# Mutating a nanobody against an archaeal FeoA-like protein

The target was the ferrous iron transporter FeoA-like domain-containing protein from Micrarchaeota archaeon.

Target sequence: MAKVSLRALNERESGIVVKIDAEPQLRRHLTEMGFDPGSIITVINKGMAGLMVVQIKGCCRVAVSREMAGQIYVDKLEEEFRPGPCGHRRGRRGMGRRHRWW

Starting nanobody, numbered sequentially along the chain: QVQLVESGGGSVQAGGSLRLSCAASGYTESIRFMAWFRQAPGKGDERVAVIKVSSGSTNYADSVKGRFTISQDNAKNTVYLQMNSLKPEDTALYYCASFESPYYGVFQVNWGQGTQVTVSS

Predicted structure:
Amino acid sequence: MAKVSLRALNERESGIVVKIDAEPQLRRHLTEMGFDPGSIITVINKGMAGLMVVQIKGCCRVAVSREMAGQIYVDKLEEEFRPGPCGHRRGRRGMGRRHRWW
Amino acid sequence: QVQLVESGGGSVQAGGSLRLSCAASGYTESIRFMAWFRQAPGKGDERVAVIKVSSGSTNYADSVKGRFTISQDNAKNTVYLQMNSLKPEDTALYYCASFESPYYGVFQVNWGQGTQVTVSS
Repeated sequence: MAKVSLRALNERESGIVVKIDAEPQLRRHLTEMGFDPGSIITVINKGMAGLMVVQIKGCCRVAVSREMAGQIYVDKLEEEFRPGPCGHRRGRRGMGRRHRWW
Repeated sequence: QVQLVESGGGSVQAGGSLRLSCAASGYTESIRFMAWFRQAPGKGDERVAVIKVSSGSTNYADSVKGRFTISQDNAKNTVYLQMNSLKPEDTALYYCASFESPYYGVFQVNWGQGTQVTVSS
């Protein structure tokens, strides 16, 4: 697995969080939102004017700036992750039923 | 907690029109943006249109400019996507998303389950 910033991932790519290289208060907030080490993050969309929409732990979706995404480092996964329901089942094709939610 | 329910999808021939609706309920006062996304087989989630709730300002993907219009009815907490001059390439699952006021620079995002649009030649 290659260590890269979250910003460098493309849509439908996933990574496991390794560290957050940010100011302590921001690092704490990102950790509370689910960017703690070991969490699986999947990139949903990068076309939102300066934002990245991501899914955390197959659970929640958030949008962060591309600048902030550059401060989050991940081990990139080889397999495309298809997002599935975060305990509140969503009917979208392509995610999660073939794999555990990590 | 914001819940989103889409409606208005269906099958239509190329050149036709459809109007999608997305009704928001729950804690809707926190919503800053509403957007329509679409997911076609083998493709990522494309942002189709976005509207800023406070101002009504809009933005569109290049692929739909001039054909699609996003609008809002704040009294009903509903956004719409008017889709005209539909093409087979517009075939996708369309879903809406809400983006809440950011907290420490992070927007929470809610998604609906989507409504299928199929455009035949």

All structures were computed, and every outcome came from a predicted interface score rather than a measurement.

## Variant 1: Trp99 and Glu110

Tryptophan in place of Phe99 and glutamate in place of Asn110, both in the nanobody's CDR3 loop, gave a variant far inferior by the score to the starting baseline. Phe99 had rested against the target's Met48, Val53 and Ala63, while Asn110 had no lasting contact. No reliable pose emerged, so the larger ring and the new charge both remained suspects.

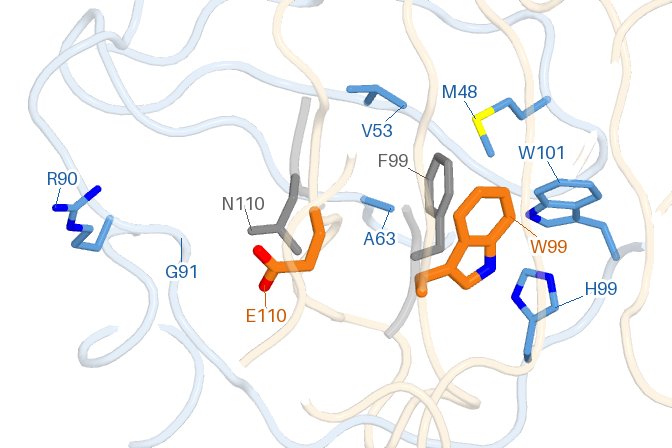
Trp99 and Glu110 with target Met48, Val53 and Ala63, showing old side chains in gray, new ones in orange and target residues in blue. Each close-up shows one of several predicted models, with close polar atoms joined by dashes; only those that persist from model to model count as bonds in the text.

## Variant 2: Leu105 and Lys107

With leucine in place of Gly105 and lysine in place of Phe107, the nanobody was far inferior by the score. Gly105 had only grazed the target, but Phe107 had covered target Leu51 and Ala63 and shared a backbone hydrogen bond with the latter. The variant could not be placed confidently, perhaps because lysine brought charge to a nonpolar patch.

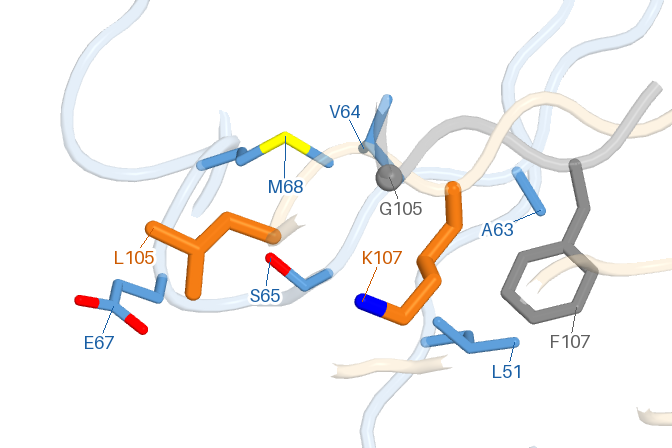
Leu105 and Lys107 with target Leu51, Ala63, Ser65 and Met68.

## Variant 3: Leu101 and Pro104

Leucine in place of Ser101, with proline in place of Tyr104, proved inferior by the score. Position 101 had no steady partner either way. Tyr104 had touched target His29 and hydrogen-bonded to Gln25, whereas proline merely brushed Met68. The binder's Gly105 gained a backbone bond to target Ser65, but its Tyr103 lost one to His29, and nearby packing changed.

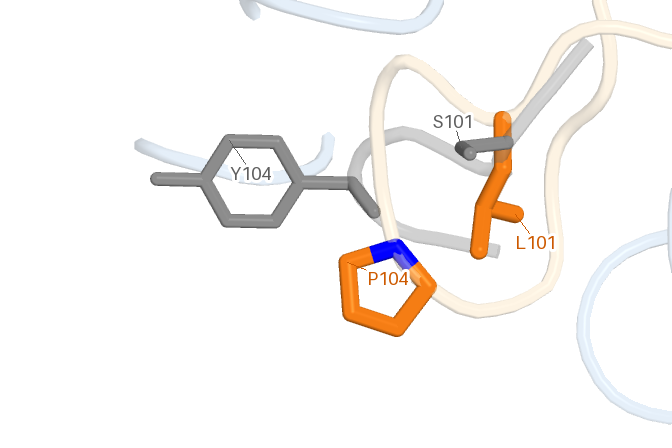
Leu101 and Pro104, with the old binder laid onto the new pose.

## Variant 4: Ile99, Asp103 and Ile106

This variant carried isoleucine in place of Phe99, aspartate in place of Tyr103 and isoleucine in place of Val106, and it was far inferior by the score. Besides Phe99's contacts, it put at risk those of Tyr103 with target His29 and of Val106 with target Met33, Val62 and Val64. Its pose was too uncertain to show which mattered.

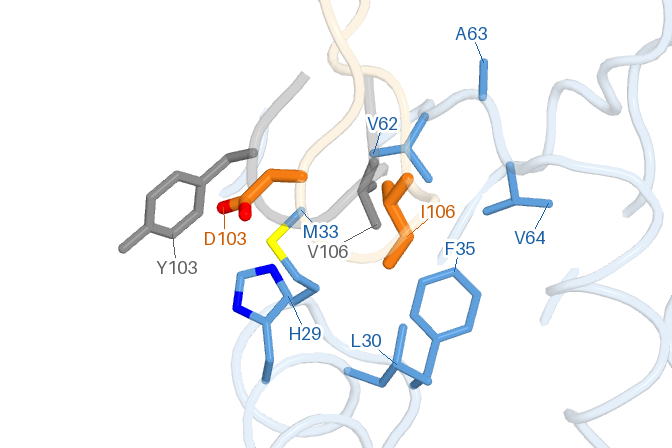
Asp103 and Ile106 with target His29, Met33, Val62 and Val64.

## Variant 5: His104 and Leu109

Histidine in place of Tyr104 and leucine in place of Val109 left the design inferior by the score. Histidine met target Leu26 instead of Gln25 and His29. Leucine kept valine's contacts with target Arg61, Val62 and Ala63 and added Val53, but lost the backbone hydrogen bond to Arg61. The extra packing may not have repaid that loss.

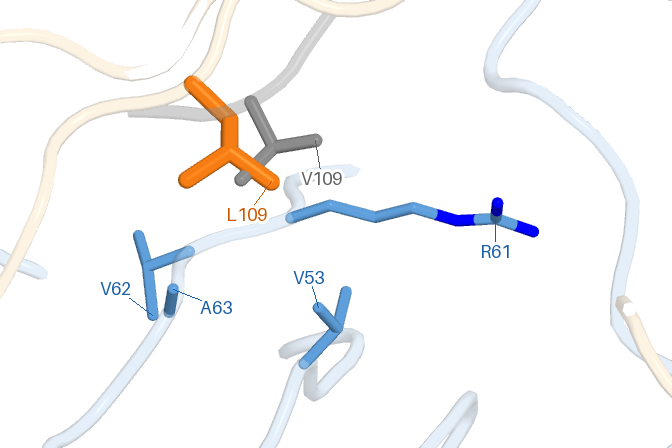
Leu109 with target Val53, Arg61, Val62 and Ala63.

## Variant 6: Ser103 and Val110

Serine in place of Tyr103, paired with valine in place of Asn110, scored about level with the baseline, which was retained. Serine gave up the ring's contact with target His29 but preserved the backbone hydrogen bond, and position 110 still had no stable partner. Neither original side chain seemed essential in this pose.

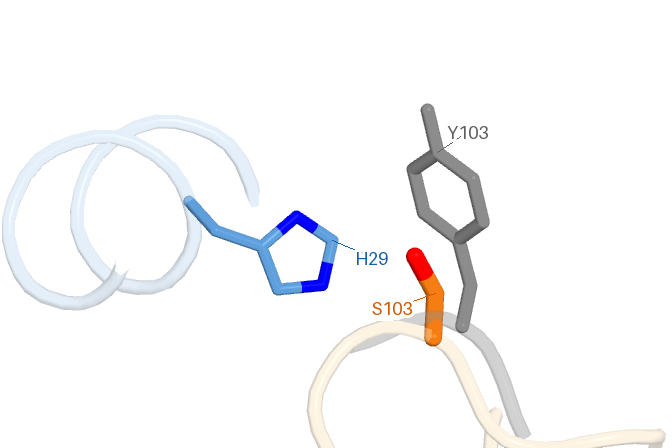
Ser103 with target His29.

## Variant 7: Gln107 and Gln109

Glutamine in place of both Phe107 and Val109 was far inferior by the score. The original residues had lain along a target strand, bonding backbone to backbone with Ala63 and Arg61. No dependable pose was found. Nonpolar side chains can shelter such bonds from water, a role glutamine probably filled poorly.

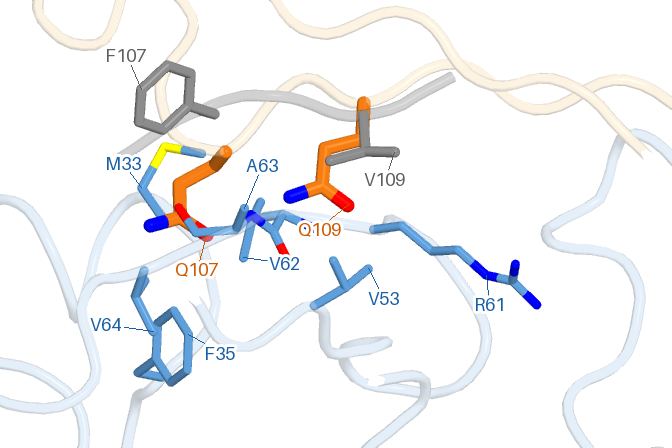
Gln107 and Gln109 laid onto the earlier pose, with target Val53, Arg61, Val62 and Ala63.

## Variant 8: Ile99, Met104 and Pro107

Isoleucine in place of Phe99, methionine in place of Tyr104 and proline in place of Phe107 made the nanobody far inferior by the score. Aromatic rings that had touched the target vanished together, and the pose was unresolved. Proline also lacks an amide hydrogen, which may have disrupted backbone pairing with target Ala63.

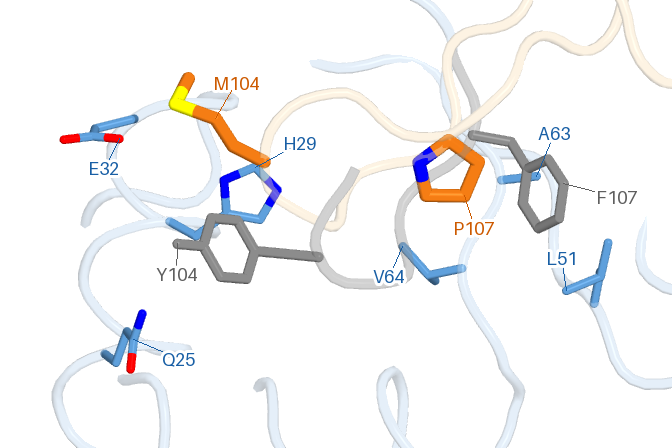
Met104 and Pro107 laid onto the earlier pose, with target Gln25, His29, Leu51 and Ala63.

## Variant 9: Trp104 and Pro109

By the score, tryptophan in place of Tyr104 with proline in place of Val109 was far inferior. The replaced residues had hydrogen-bonded to target Gln25 and Arg61, respectively. Proline suits paired strands poorly, but without a trustworthy pose the bulky tryptophan could not be excluded as a cause.

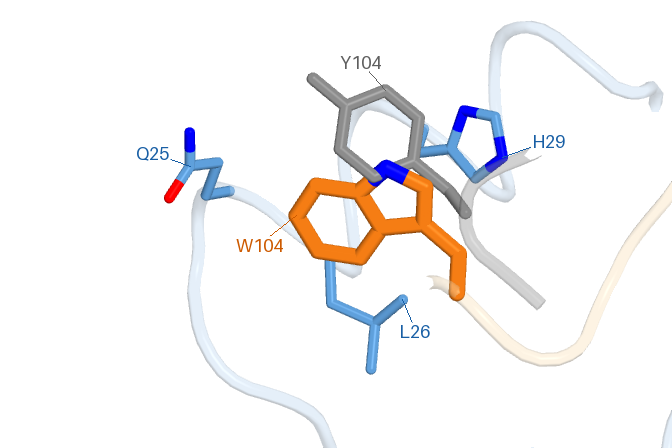
Trp104 with target Gln25, Leu26 and His29.

## Variant 10: Leu104, Ser105 and Met107

Leucine in place of Tyr104, serine in place of Gly105 and methionine in place of Phe107 came out inferior by the score. Leucine found no steady partner, and methionine kept its backbone bond to target Ala63 but no longer packed against that residue. Ser105 gained a backbone bond to target Ser65, apparently too little to compensate.

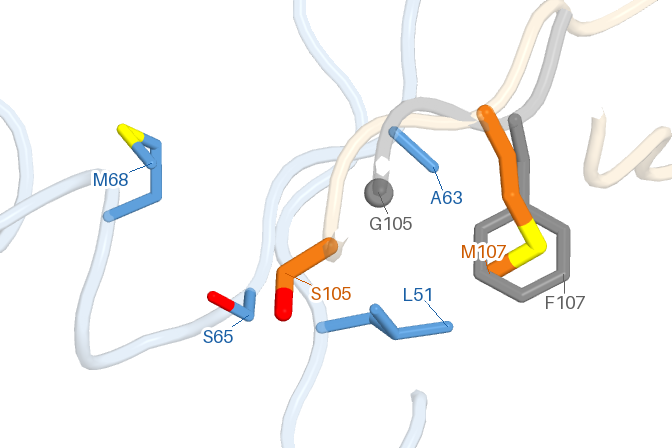
Ser105 and Met107 with target Leu51, Ala63, Ser65 and Met68.

## Variant 11: Ile106, Gly107 and Ile109

A variant with isoleucine in place of both Val106 and Val109, and glycine in place of Phe107, was far inferior by the score. The old side chains had all lined the target strand from Arg61 to Val64. No convincing pose appeared; glycine may have uncovered target Leu51 and made the loop too flexible.

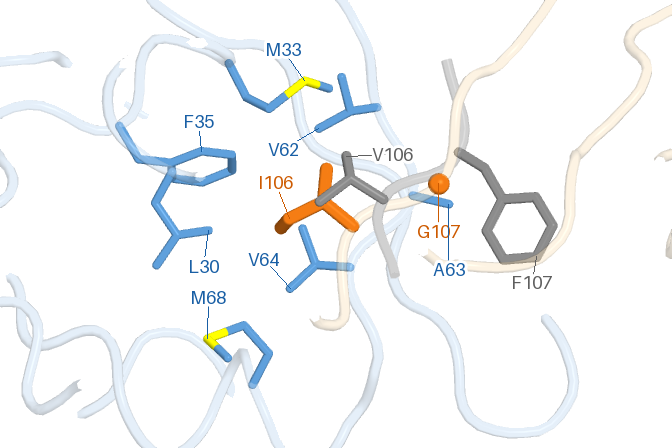
Ile106 and Gly107 with target Leu30, Met33, Val62 and Ala63.

## Variant 12: Val102 and Tyr107

Valine in place of Pro102 and tyrosine in place of Phe107 were together superior by the score and became the new baseline. Valine reached target Met33, a suitably nonpolar partner, where proline had made no lasting contact. Tyrosine preserved phenylalanine's interactions.

The pose also shifted. The binder's Val50 met target Met48, its Tyr103 met Leu26, and its Gly105 formed a backbone bond with Ser65, while hydrogen bonds to target Gln25 and His29 disappeared. Either mutation could have prompted this rearrangement.

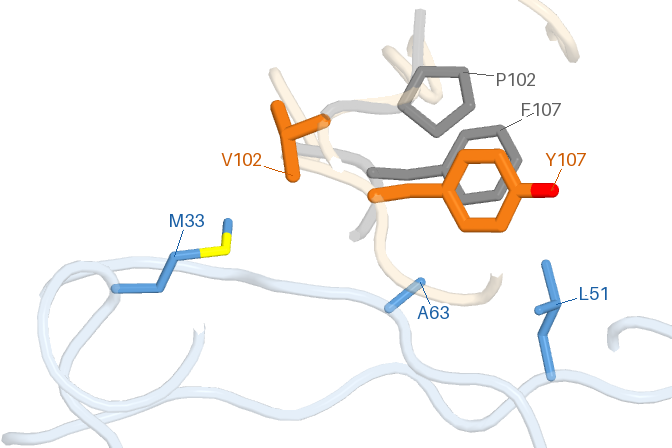
Val102 and Tyr107 with target Met33, Leu51 and Ala63.

## Variant 13: Pro99, Phe107 and Ser109

Proline in place of Phe99, phenylalanine in place of Tyr107 and serine in place of Val109 were far inferior to the new baseline by the score. No pose could be trusted. Since phenylalanine had already served at 107, the likelier cause was removing the nonpolar side chains at 99 and 109 from around target Ala63.

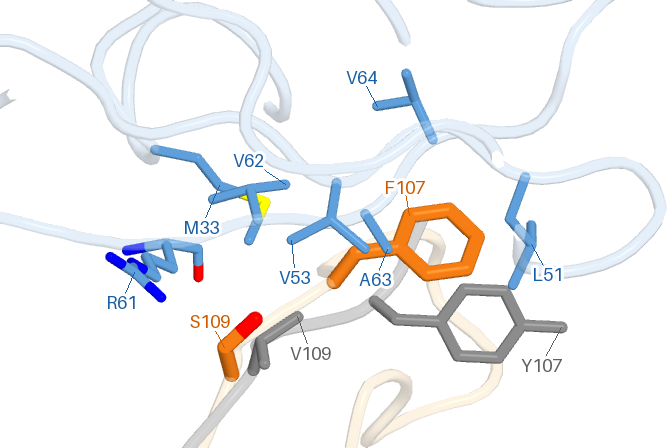
Phe107 and Ser109 laid onto the earlier pose, with target Leu51, Arg61, Val62 and Ala63.

## Variant 14: Arg54 and Leu106

With arginine in place of Ser54 in CDR2 and leucine in place of Val106, the design was superior by the score, and both mutations were carried forward. Position 54 made no steady contact before or after. Valine had touched target Leu30, Met33 and Val64; leucine exchanged Val64 for His29 and Met68. Its longer reach plausibly filled the space between the target's helices better.

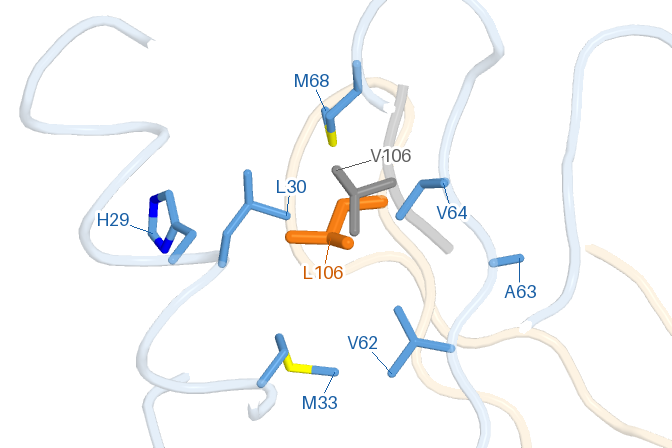
Leu106 with target His29, Leu30, Met33 and Met68.

## Variant 15: Pro104, Phe107 and Arg108

Proline in place of Tyr104, phenylalanine in place of Tyr107 and arginine in place of Gln108 proved superior by the score and joined the baseline. The contacts did not explain why: position 104 still skimmed target Met68, 107 kept its partners, and 108 still leaned on target Met33. Unlike in variant 3, Tyr104 had already lost its bond to target Gln25, so proline may have had little to disrupt.

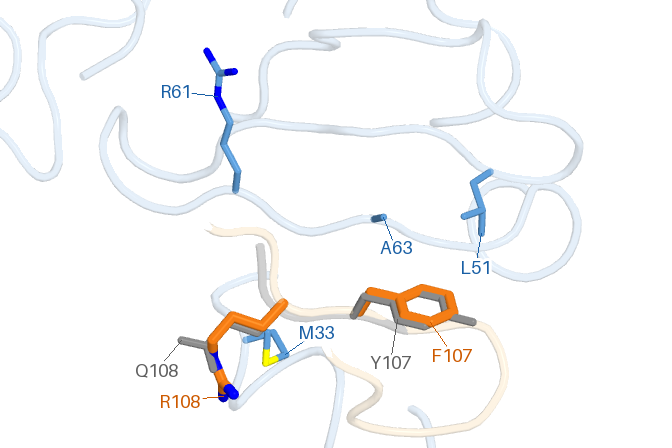
Phe107 and Arg108 with target Met33, Leu51, Arg61 and Ala63.

## Variant 16: Ile50, Gln105 and Ile109

Isoleucine in place of both Val50 in CDR2 and Val109, with glutamine in place of Gly105, was inferior by the score. Ile50 still touched target Met48, while Gln105 and Ile109 kept their backbone bonds and added packing against target Ser65 and Val53, respectively. However, the framework's Phe37 lost contact with target Met48. The added bulk may have disturbed an already close fit.

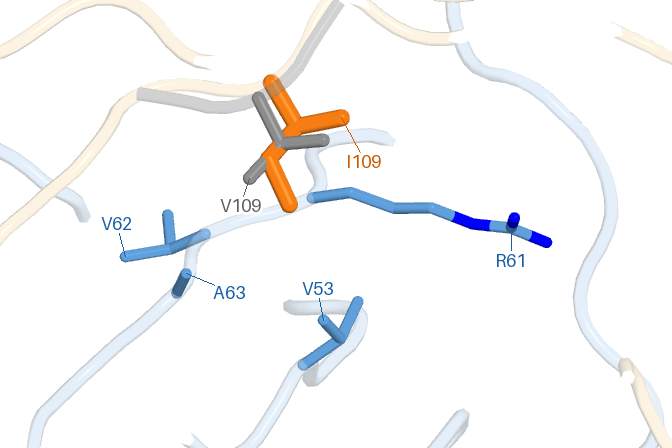
Ile109 with target Val53, Arg61, Val62 and Ala63.

## Variant 17: Asn103, Ile106 and Trp107

Asparagine in place of Tyr103, isoleucine in place of Leu106 and tryptophan in place of Phe107 yielded a design far inferior by the score. Asparagine retained little of tyrosine's contact with target Gln25, Leu26 and His29, and isoleucine lost target His29 and Met33. Tryptophan kept phenylalanine's partners, but the pose moved and the binder's Arg108 left Met33. Reduced packing along that target helix was a likely cause.

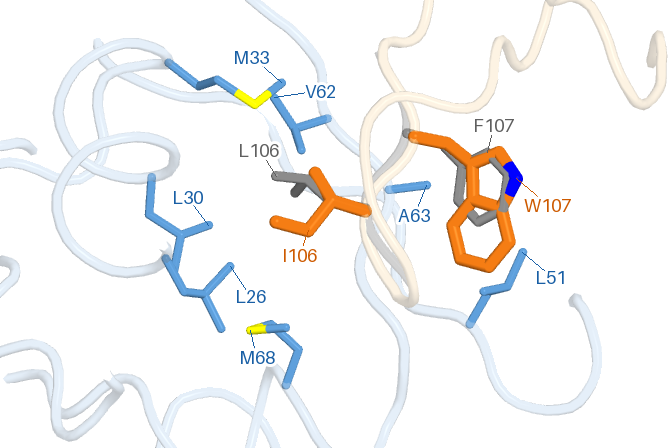
Ile106 and Trp107 with target Leu30, Met33, Leu51, Ala63 and Met68.

## The final design

Variant 15 was the best overall, far superior to the start by the score and with a confidently predicted interface. It carried arginine in place of Ser54, valine in place of Pro102, proline in place of Tyr104, leucine in place of Val106 and arginine in place of Gln108. Position 107 had returned to phenylalanine.

Final sequence: QVQLVESGGGSVQAGGSLRLSCAASGYTESIRFMAWFRQAPGKGDERVAVIKVRSGSTNYADSVKGRFTISQDNAKNTVYLQMNSLKPEDTALYYCASFESVYPGLFRVNWGQGTQVTVSS

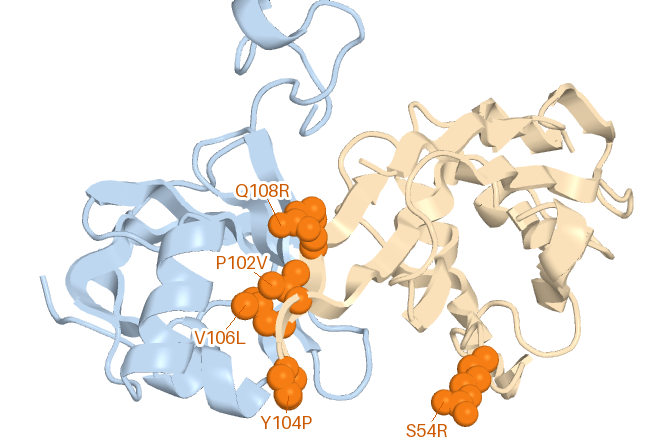
The final complex, with the target in pale blue, the binder in pale orange and side chains that differ from the start as orange spheres.

## What the predictions favored

The predictions favored a CDR3 whose backbone paired with the target's strand, joining binder positions 105, 107 and 109 to Ser65, Ala63 and Arg61. Nonpolar binder side chains surrounded that pairing: Phe99, phenylalanine or tyrosine at 107, and a compact valine at 109. Nearby, the binder's Phe33, Phe37, Arg47 and Val50 gathered around target Met48.

Against the target's helices, the favored binder offered valine at 102, tyrosine at 103 and leucine at 106, covering the surface around target His29, Leu30 and Met33. Mutations always came in groups, so these individual preferences remained inferences.

The combinations to avoid were those that replaced Phe99, removed the ring at 107, or put proline or a polar side chain at 109. Variants with leucine or isoleucine at 109 also fell short, even when they touched more of the target, so added contact alone did not ensure stronger predicted binding.